# Antibody Fv against ribosomal protein bS6

Target, small ribosomal subunit protein bS6 from Mycoplasmatota: MTKYEIMFIIRPTTPEETRQALIEEFQNIFTSRDSEVVKVDTWGLRDMAYEIQKHRKGYYVVMDVKATEEARAEFDRVIALREDVIRHIMIKDVR

Starting Fv, with heavy (HC) and light (LC) chains each numbered sequentially: VH: QVQLQESGAEVMKPGASVKISCKATGYVRRLNLMEWVKQRPGHGLEWIGEILPIFGSTYYNEKFKGKATFTADTSSNTAYMQLSSLTSEDSAVYYCARHENNSLYWGQGTTLTVSS VL: DIELTQSPATLSVTPGDSVSLSCRASQSVESYLHWYQQKSHESPRLLIKYASTLESGIPSRFSGSGSGTDFTLSINSVETEDFGMYFCQQSYQTPYTFGGGTKLEIK

Backbone model:
């Protein structure tokens, strides 16, 4: 398994219940595919330095995972399809 | 788990510049958000701004634009704040803070004294 | 900028008393309001996040309530270690701002 650091930004207009379900869905992608979610941190609603899709605010979530390639690939596929997510990054933790 | 160590106290003359460091140790993530806060005696706490090093992005409180400049060295897990054109109004304790474990961790503070 | 007004400025109590500290915002911050404790010569310490969520490791005698513009930090049965400064902070809109603080001191 490979370690990754993930950050994604959810639209400020997404209702809290929907936001929680989305975060759980992303975690389940890993936990159902021989992977581990090590940590989930919410930085919460924050102003962004520039506009993304006409939003100046975003809800920031950071995840640390140990993932199989299957889980990594599925996460990349699923998150790209979610309109509630306005930005994401996934970087390999090589430390 | 995460600990933040700031650089030591500074005594500076008006018009000078100073660079305050904040080193993170323990479990350290490259995707981090570091904030800077000023505290003057009798004036409470003021948010200076934040840096998100992996995106190379900074966000400043308008009051501190031109005064504060944030940088970071990801290889040493160290964030920096430079304060320019120092005046007596810049005499304060400066804190760095880091989002981790759904919480906010603080450095020990750096005391800056600007006197002529 | 969103102004946070804390009251009272100073609160003198005996250990064992229960107290409430007020924070009023100049406009709605929804639930993006946080409470910090700062003892003399120490860094701030997060107590309550998002108006009412107790931070991990914080004693259950602390609680928070409110939303919008009016917020309260409550300490049930104050202990000697609780004396110090208390600040509210909003994270709804930049610049993020802090209240002026309430000093909790021994009577």
């Amino acid at each position: 398994m490979t370690k990754y650091e993930i950050m994604f930004i959810i639209r400020p207009t997404t209702p809290e219940e929907t936001r929680q379900a989305l975060i759980e869905e992303f975690q389940n992608i890993f936990t159902s595919r021989d992977s581990e979610v090590v940590k989930v941190d919410t930085w919460g609603l924050r102003d962004m330095a520039y506009e993304i899709q006409k939003h100046r605010k975003g809800y920031y979530v950071v995840m640390d995972v140990k993932a199989t390639e299957e889980a990594r690939a599925e996460f990349d596929r699923v998150i790209a399809l979610r309109e509630d997510v306005i930005r994401h990054i996934m970087i390999k933790d090589v430390r | 788990q995460v600990q933040l160590q700031e650089s030591g106290a500074e005594v500076m003359k008006p018009g000078a510049s100073v660079k305050i460091s904040c080193k993170a140790t323990g479990y350290v993530r490259r995707l981090n958000l570091m904030e800077w806060v000023k505290q003057r005696p009798g004036h409470g706490l003021e948010w200076i701004g934040e840096i998100l090093p992996i995106f190379g992005s900074t966000y400043y409180n308008e009051k501190f634009k031109g005064k504060a400049t944030f940088t970071a060295d990801t290889s040493s897990n160290t964030a920096y704040m430079q304060l320019s054109s120092l005046t007596s109004e810049d005499s304060a304790v400066y804190y760095c803070a880091r989002h981790e474990n759904n919480s906010l961790y603080w450095g020990q503070g750096t005391t800056l004294t600007v006197s002529s | 900028d969103i102004e946070l007004t804390q009251s009272p400025a100073t609160l003198s109590v005996t250990p064992g008393d229960s107290v409430s500290l007020s924070c009023r915002a100049s406009q709605s911050v929804e639930s993006y309001l946080h409470w910090y404790q700062q003892k003399s010569h120490e860094s701030p310490r997060l107590l309550i996040k998002y108006a009412s969520t107790l931070e991990s490791g914080i004693p259950s005698r602390f609680s928070g309530s409110g939303s919008g513009t009016d917020f309260t930090l409550s300490i049930n049965s104050v202990e000697t270690e609780d004396f110090g400064m208390y600040f509210c902070q909003q994270s709804y809109q930049t610049p993020y701002t802090f209240g002026g603080g309430t000093k909790l001191e021994i009577k």

All structures and binding effects described here are computational predictions rather than measurements.

## The light chain and the target's T42–D47 strand

Step 1 was LC T94->I + LC Y96->L, built on the starting design, and gave a stronger predicted binder. Both old CDR-L3 residues had hydrogen-bonded to target D47. LC I94 instead packed against target R46, whose long side chain offers some nonpolar surface, while LC L96 only grazed it. This variant became the reference, the best design so far and the base for further swaps.

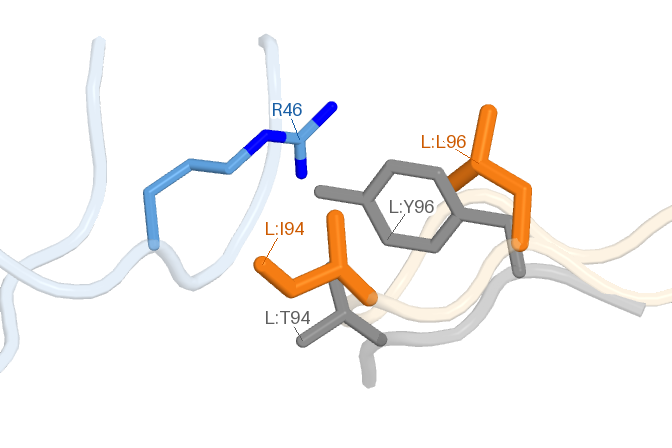
LC T94->I + LC Y96->L near target R46, with the old binder overlaid on the new pose, old side chains in gray, new ones in orange and target residues in blue. Dashes in these pictures mark polar contacts in a single prediction; the text goes by what most predictions agree on, which may be fewer bonds.

In step 2, the modelled affinity of HC N102->F + LC E30->K fell far below the reference. HC N102 had hydrogen-bonded to target D41 and the T42 backbone, whereas phenylalanine merely rested on T42. LC K30 gained a salt bridge to target E16 but gave up the one to R19. Either loss could have mattered.

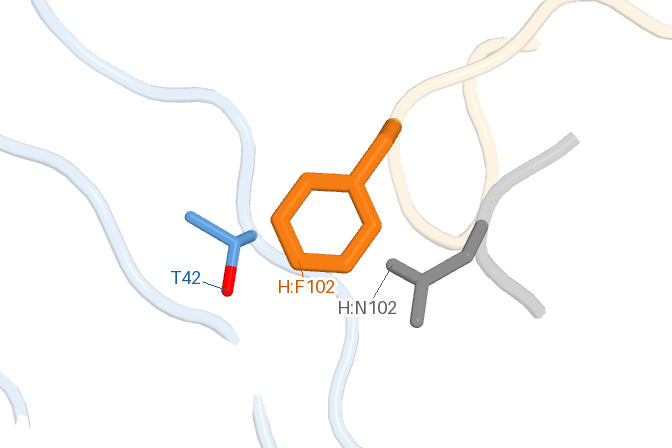
HC N102->F beside target T42, with the old binder overlaid on the new pose.

With HC H99->L + LC Y92->F in step 3, predicted association was on par with the reference. Leucine covered target W43 as histidine had. LC F92 lost the hydrogen bond to target Y59 but kept its ring packing and backbone bond to target L45, suggesting that the hydroxyl was dispensable.

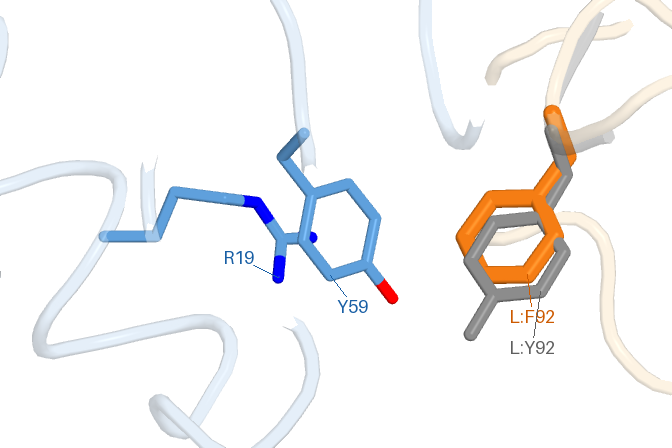
LC Y92->F with target R19 and Y59.

Step 4, LC Y32->L + LC S91->G, was predicted to bind better and became the reference. LC L32 kept contact with target T42 but left G44, and position 91 remained peripheral. Meanwhile LC Y92 packed on target L45, and LC I94 formed a backbone hydrogen bond with it. The smaller residues may have let CDR-L3 settle against this strand.

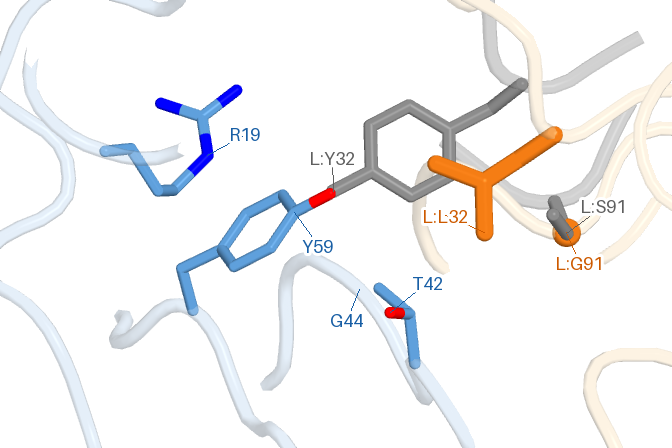
LC Y32->L + LC S91->G with target R19, T42, G44 and Y59.

## The charged sheet and its flanking loops

Incorporating HC E50->V + HC E100->Q + LC L32->S + LC Y50->T in step 5 sharply reduced predicted affinity. The glutamates had formed salt bridges, HC E50 with target R46 and HC E100 with target K39, which neutral side chains could not replace. LC S32 also let go of target T42, and LC T50 lost a faint contact with target Q20. The missing charge pairs were a plausible cause, though neither was tested alone.

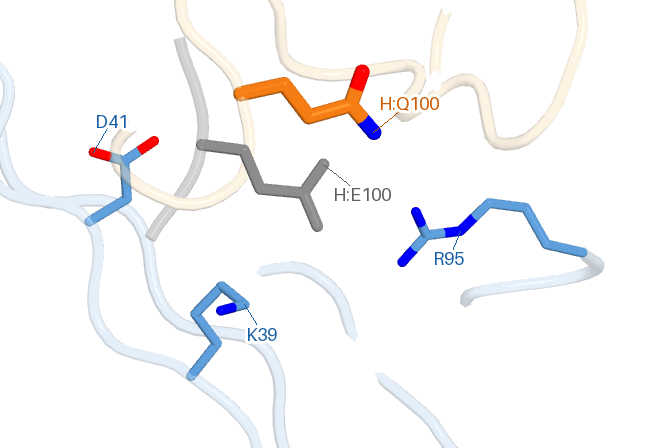
HC E100->Q with target K39, D41 and R95.

Step 6 built HC L31->R + LC Y50->G from the reference and gave a weaker predicted binder. In CDR-H1, the arginine gained a salt bridge to target E5 but lost the leucine's packing on target V62 and I91. LC G50 gave up only the marginal touch on target Q20. This largely hydrophobic patch probably suited leucine better than a charged group.

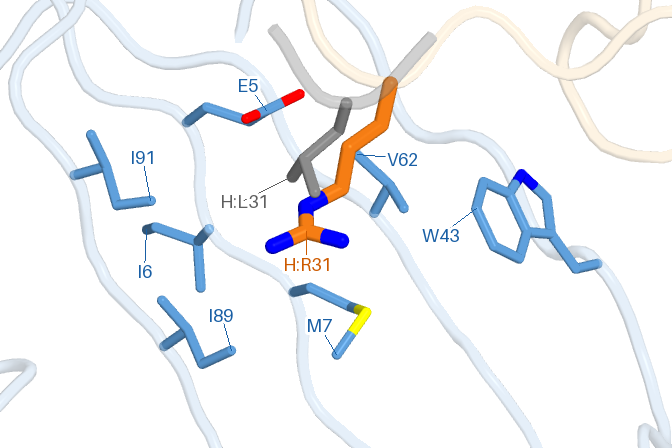
HC L31->R among target E5, I6, M7, W43, V62, I89 and I91.

In step 7, the computed affinity of HC S103->T + LC Y92->F matched the reference. Threonine, like serine, only brushed target D41. LC F92 kept the tyrosine's contacts with target L45 and Y59, again suggesting that the ring and backbone did the work.

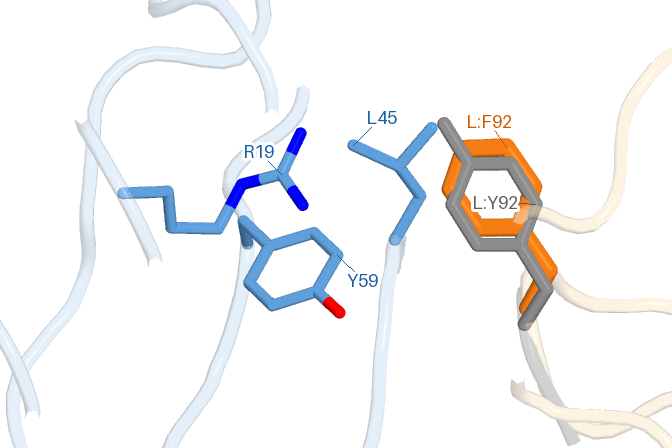
LC Y92->F with target R19, L45 and Y59.

For LC L32->Y + LC G91->S + LC I94->V + LC L96->Y in step 8, predicted association was strongly disfavored. Three of these swaps restored starting residues, and the pose shifted. LC Y32 moved onto target L45, while LC V94 and LC Y96 hydrogen-bonded to target D47. Position 94 lost its backbone bond to target L45 and its packing on R46, so the arrangement centered on D47 appeared to be the poorer fit.

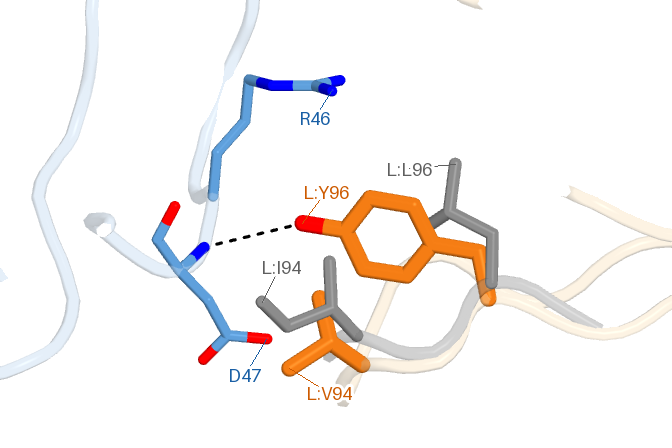
LC I94->V + LC L96->Y near target R46 and D47, with the old binder overlaid on the new pose.

Step 9, HC R30->Q + HC F55->H + LC L32->V + LC Y92->H, was predicted to be a much poorer binder. HC Q30 kept its bonds to target E5 and K92 but lost the D93 salt bridge and I91 packing. HC H55 left target I89 for target Y50, LC V32 lost target T42, and LC H92 lost target Y59. Packing thinned in too many places to blame one swap.

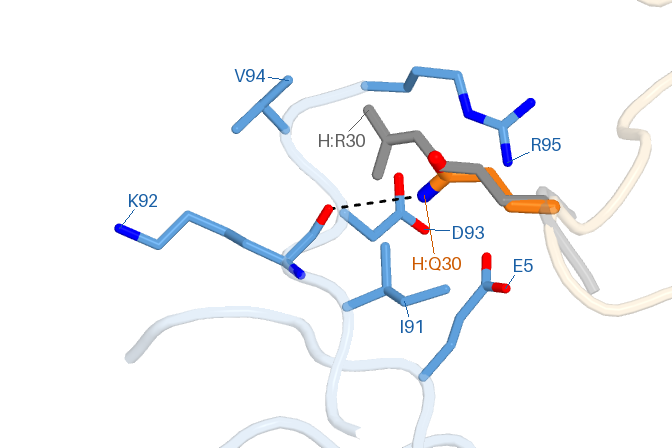
HC R30->Q with target E5, I91, K92, D93, V94 and R95.

Incorporating HC I54->V + HC N101->K in step 10 lowered predicted affinity. Valine lost a glancing contact with target I91. HC K101 retained the packing on target K39 and the backbone bond to D41, so those contacts did little to explain the decline. Repulsion between the two lysines was one possibility.

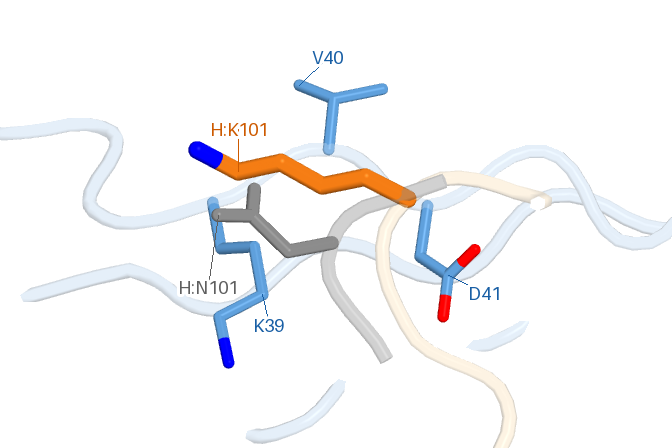
HC N101->K with target K39, V40 and D41.

Step 11 built HC I54->F + LC L32->N from the reference, and its predicted binding was neither stronger nor weaker. The larger CDR-H2 residue packed on target I89 and I91, but HC L31 lost target M7 and V62, and LC N32 only skimmed target T42 and Y59. Gains and losses may have cancelled.

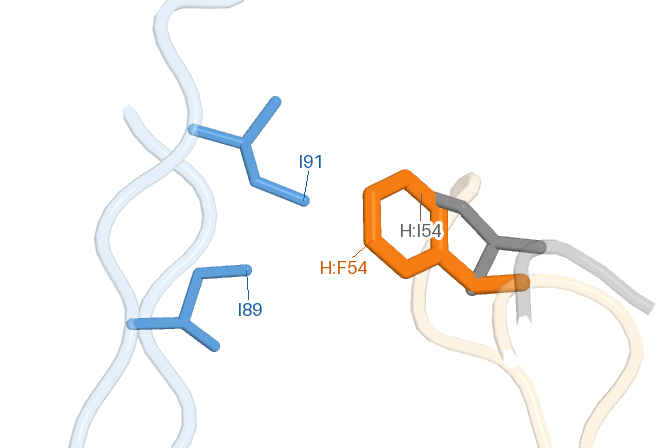
HC I54->F with target I89 and I91.

## The CDR3 loops around target D41, W43 and R46

In step 12, the modelled affinity of HC L33->V + LC I94->Q dropped steeply. HC V33 still touched target W43 and LC Q94 still touched R46, but the backbone bond from position 94 to target L45 disappeared. HC E50 also lost its packing on target R46, and HC L52 on W43, suggesting a looser fit along the strand.

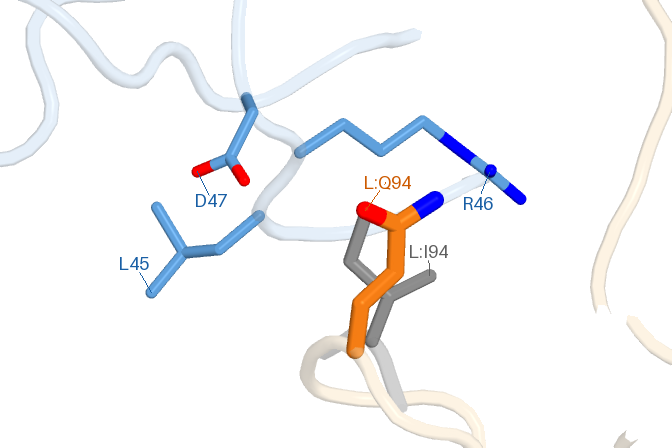
LC I94->Q with target L45, R46 and D47.

With HC H99->Q + LC L32->Y + LC Q93->E + LC I94->T in step 13, predicted association was level with the reference. HC Q99 loosened its hold on target W43, while LC E93 added a salt bridge to target K57. LC Y32 stayed on target T42, and LC T94 kept both the L45 backbone bond and R46 packing. These two starting residues were thus tolerated in this setting.

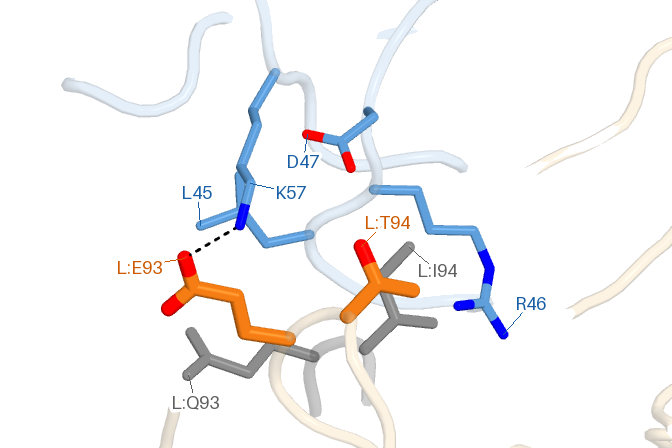
LC I94->T + LC Q93->E with target L45, R46, D47 and K57.

Step 14, HC M34->L + HC N101->D + HC S103->G + LC Q93->R, was predicted to bind better and became the reference. Contacts changed little: HC D101 stayed on target K39 and D41, LC R93 stayed on target L45, and neither HC L34 nor HC G103 held the target. LC L32 gained packing on target Y59. An acid near target K39 would fit the decline seen with lysine in step 10, but no new salt bridge appeared and the cause remained uncertain.

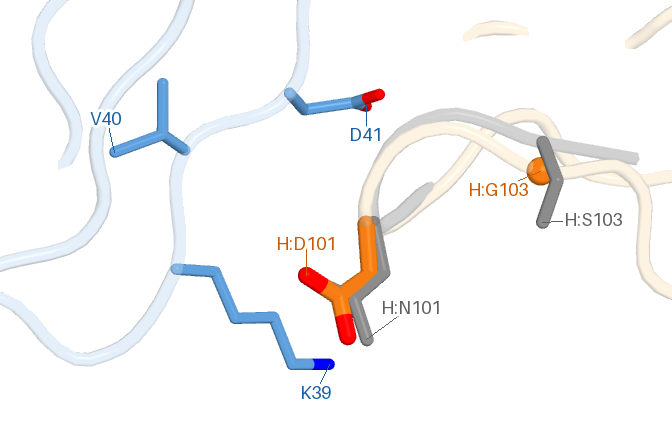
HC N101->D + HC S103->G with target K39, V40 and D41.

Incorporating HC H99->K + HC N102->G + LC E30->D + LC I94->S in step 15 reduced predicted affinity. HC K99 formed a salt bridge with target D41, and LC D30 kept the one with target R19. However, HC G102 lost the hydrogen bonds to the target V40 and T42 backbone, and LC S94 no longer packed on target R46. Those losses may have outweighed the gains, which included new bonds from LC Y50 to the same backbone.

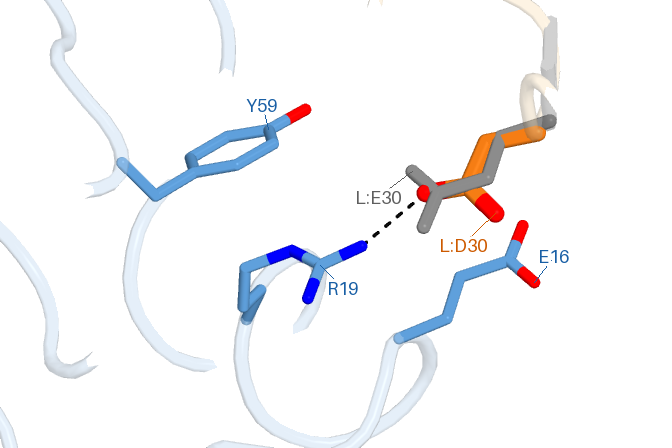
LC E30->D with target E16, R19 and Y59.

Step 16 built HC E50->Y + HC H99->Q from the reference and gave a far weaker predicted binder in a different pose. HC Y50 lay against target A73 and R77, and HC Q99 against target R77 and L81, replacing their contacts with R46, D41 and W43. Since HC Q99 had been tolerated in step 13, exchanging the salt-bridging glutamate for a bulky ring was the likelier cause.

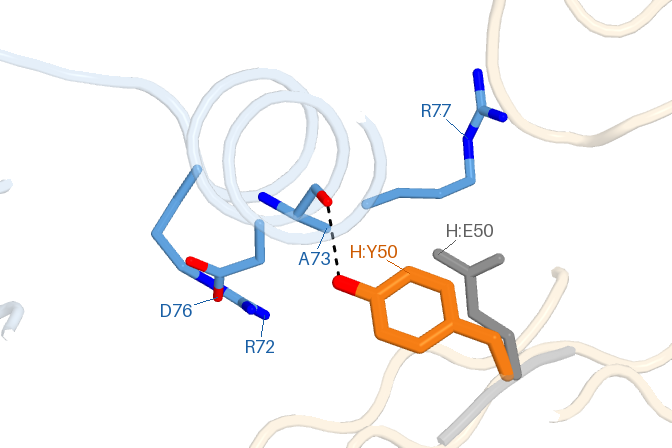
HC E50->Y with target R72, A73, D76 and R77, with the old binder overlaid on the new pose.

In step 17, the computed affinity of HC L34->M + LC I94->V was on par with the reference. HC position 34 remained out of contact, and valine preserved isoleucine's hold on target L45 and R46. This suggested that neither HC L34 explained the gain in step 14 nor LC V94 alone the drop in step 8.

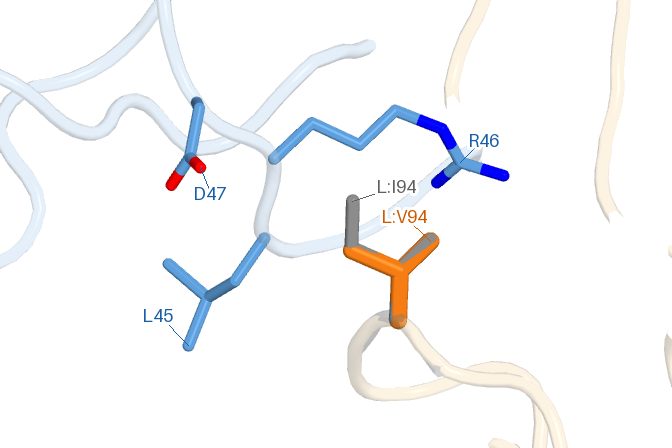
LC I94->V with target L45, R46 and D47.

## The complete interface

The best design came from step 14 and carried the swaps of steps 1, 4 and 14. It was predicted to bind far better than the start, with a confidently modelled interface.

Final Fv: VH: QVQLQESGAEVMKPGASVKISCKATGYVRRLNLLEWVKQRPGHGLEWIGEILPIFGSTYYNEKFKGKATFTADTSSNTAYMQLSSLTSEDSAVYYCARHEDNGLYWGQGTTLTVSS VL: DIELTQSPATLSVTPGDSVSLSCRASQSVESLLHWYQQKSHESPRLLIKYASTLESGIPSRFSGSGSGTDFTLSINSVETEDFGMYFCQQGYRIPLTFGGGTKLEIK

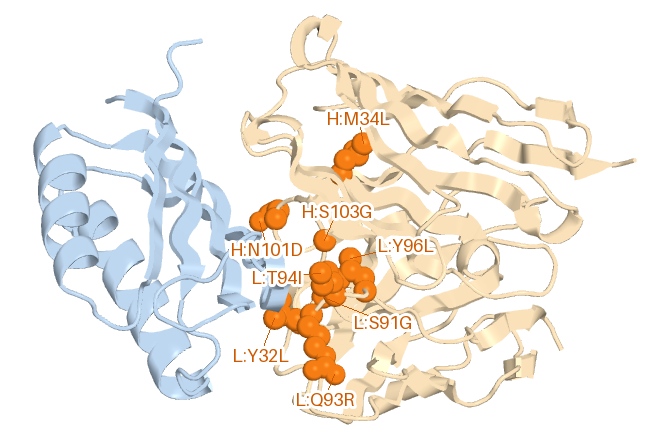
The final complex, with the target in pale blue, the binder in pale orange and side chains that differ from the start as orange spheres.

The predictions favored a binder that followed the target's K39–R46 strand and complemented its charges. HC E35 and HC E50 paired with target R46, HC E100 with target K39, and HC R29 with target D41 and D64. HC N102 supplied hydrogen bonds to the strand's backbone, and aspartate or asparagine suited HC 101. At the edge, an acid at LC 30 met target R19.

Nonpolar contacts completed the fit: HC L31 on target W43, V62 and I91, HC L33 and HC L52 on W43, and HC F55 on I89, with HC R30 packing on I91. In CDR-L3, the models favored tyrosine or phenylalanine at 92 and a beta-branched residue (isoleucine, valine or threonine) at 94, both backbone-bonded to target L45, alongside G91 and L96.

Changes to avoid, all inferred from combined swaps, were removing the acids at HC 50 or 100, replacing HC N102, placing a positive charge at HC 31 or 101, and drawing CDR-L3 back toward target D47. An added salt bridge did not by itself signal better predicted binding when packing or backbone bonds were lost with it.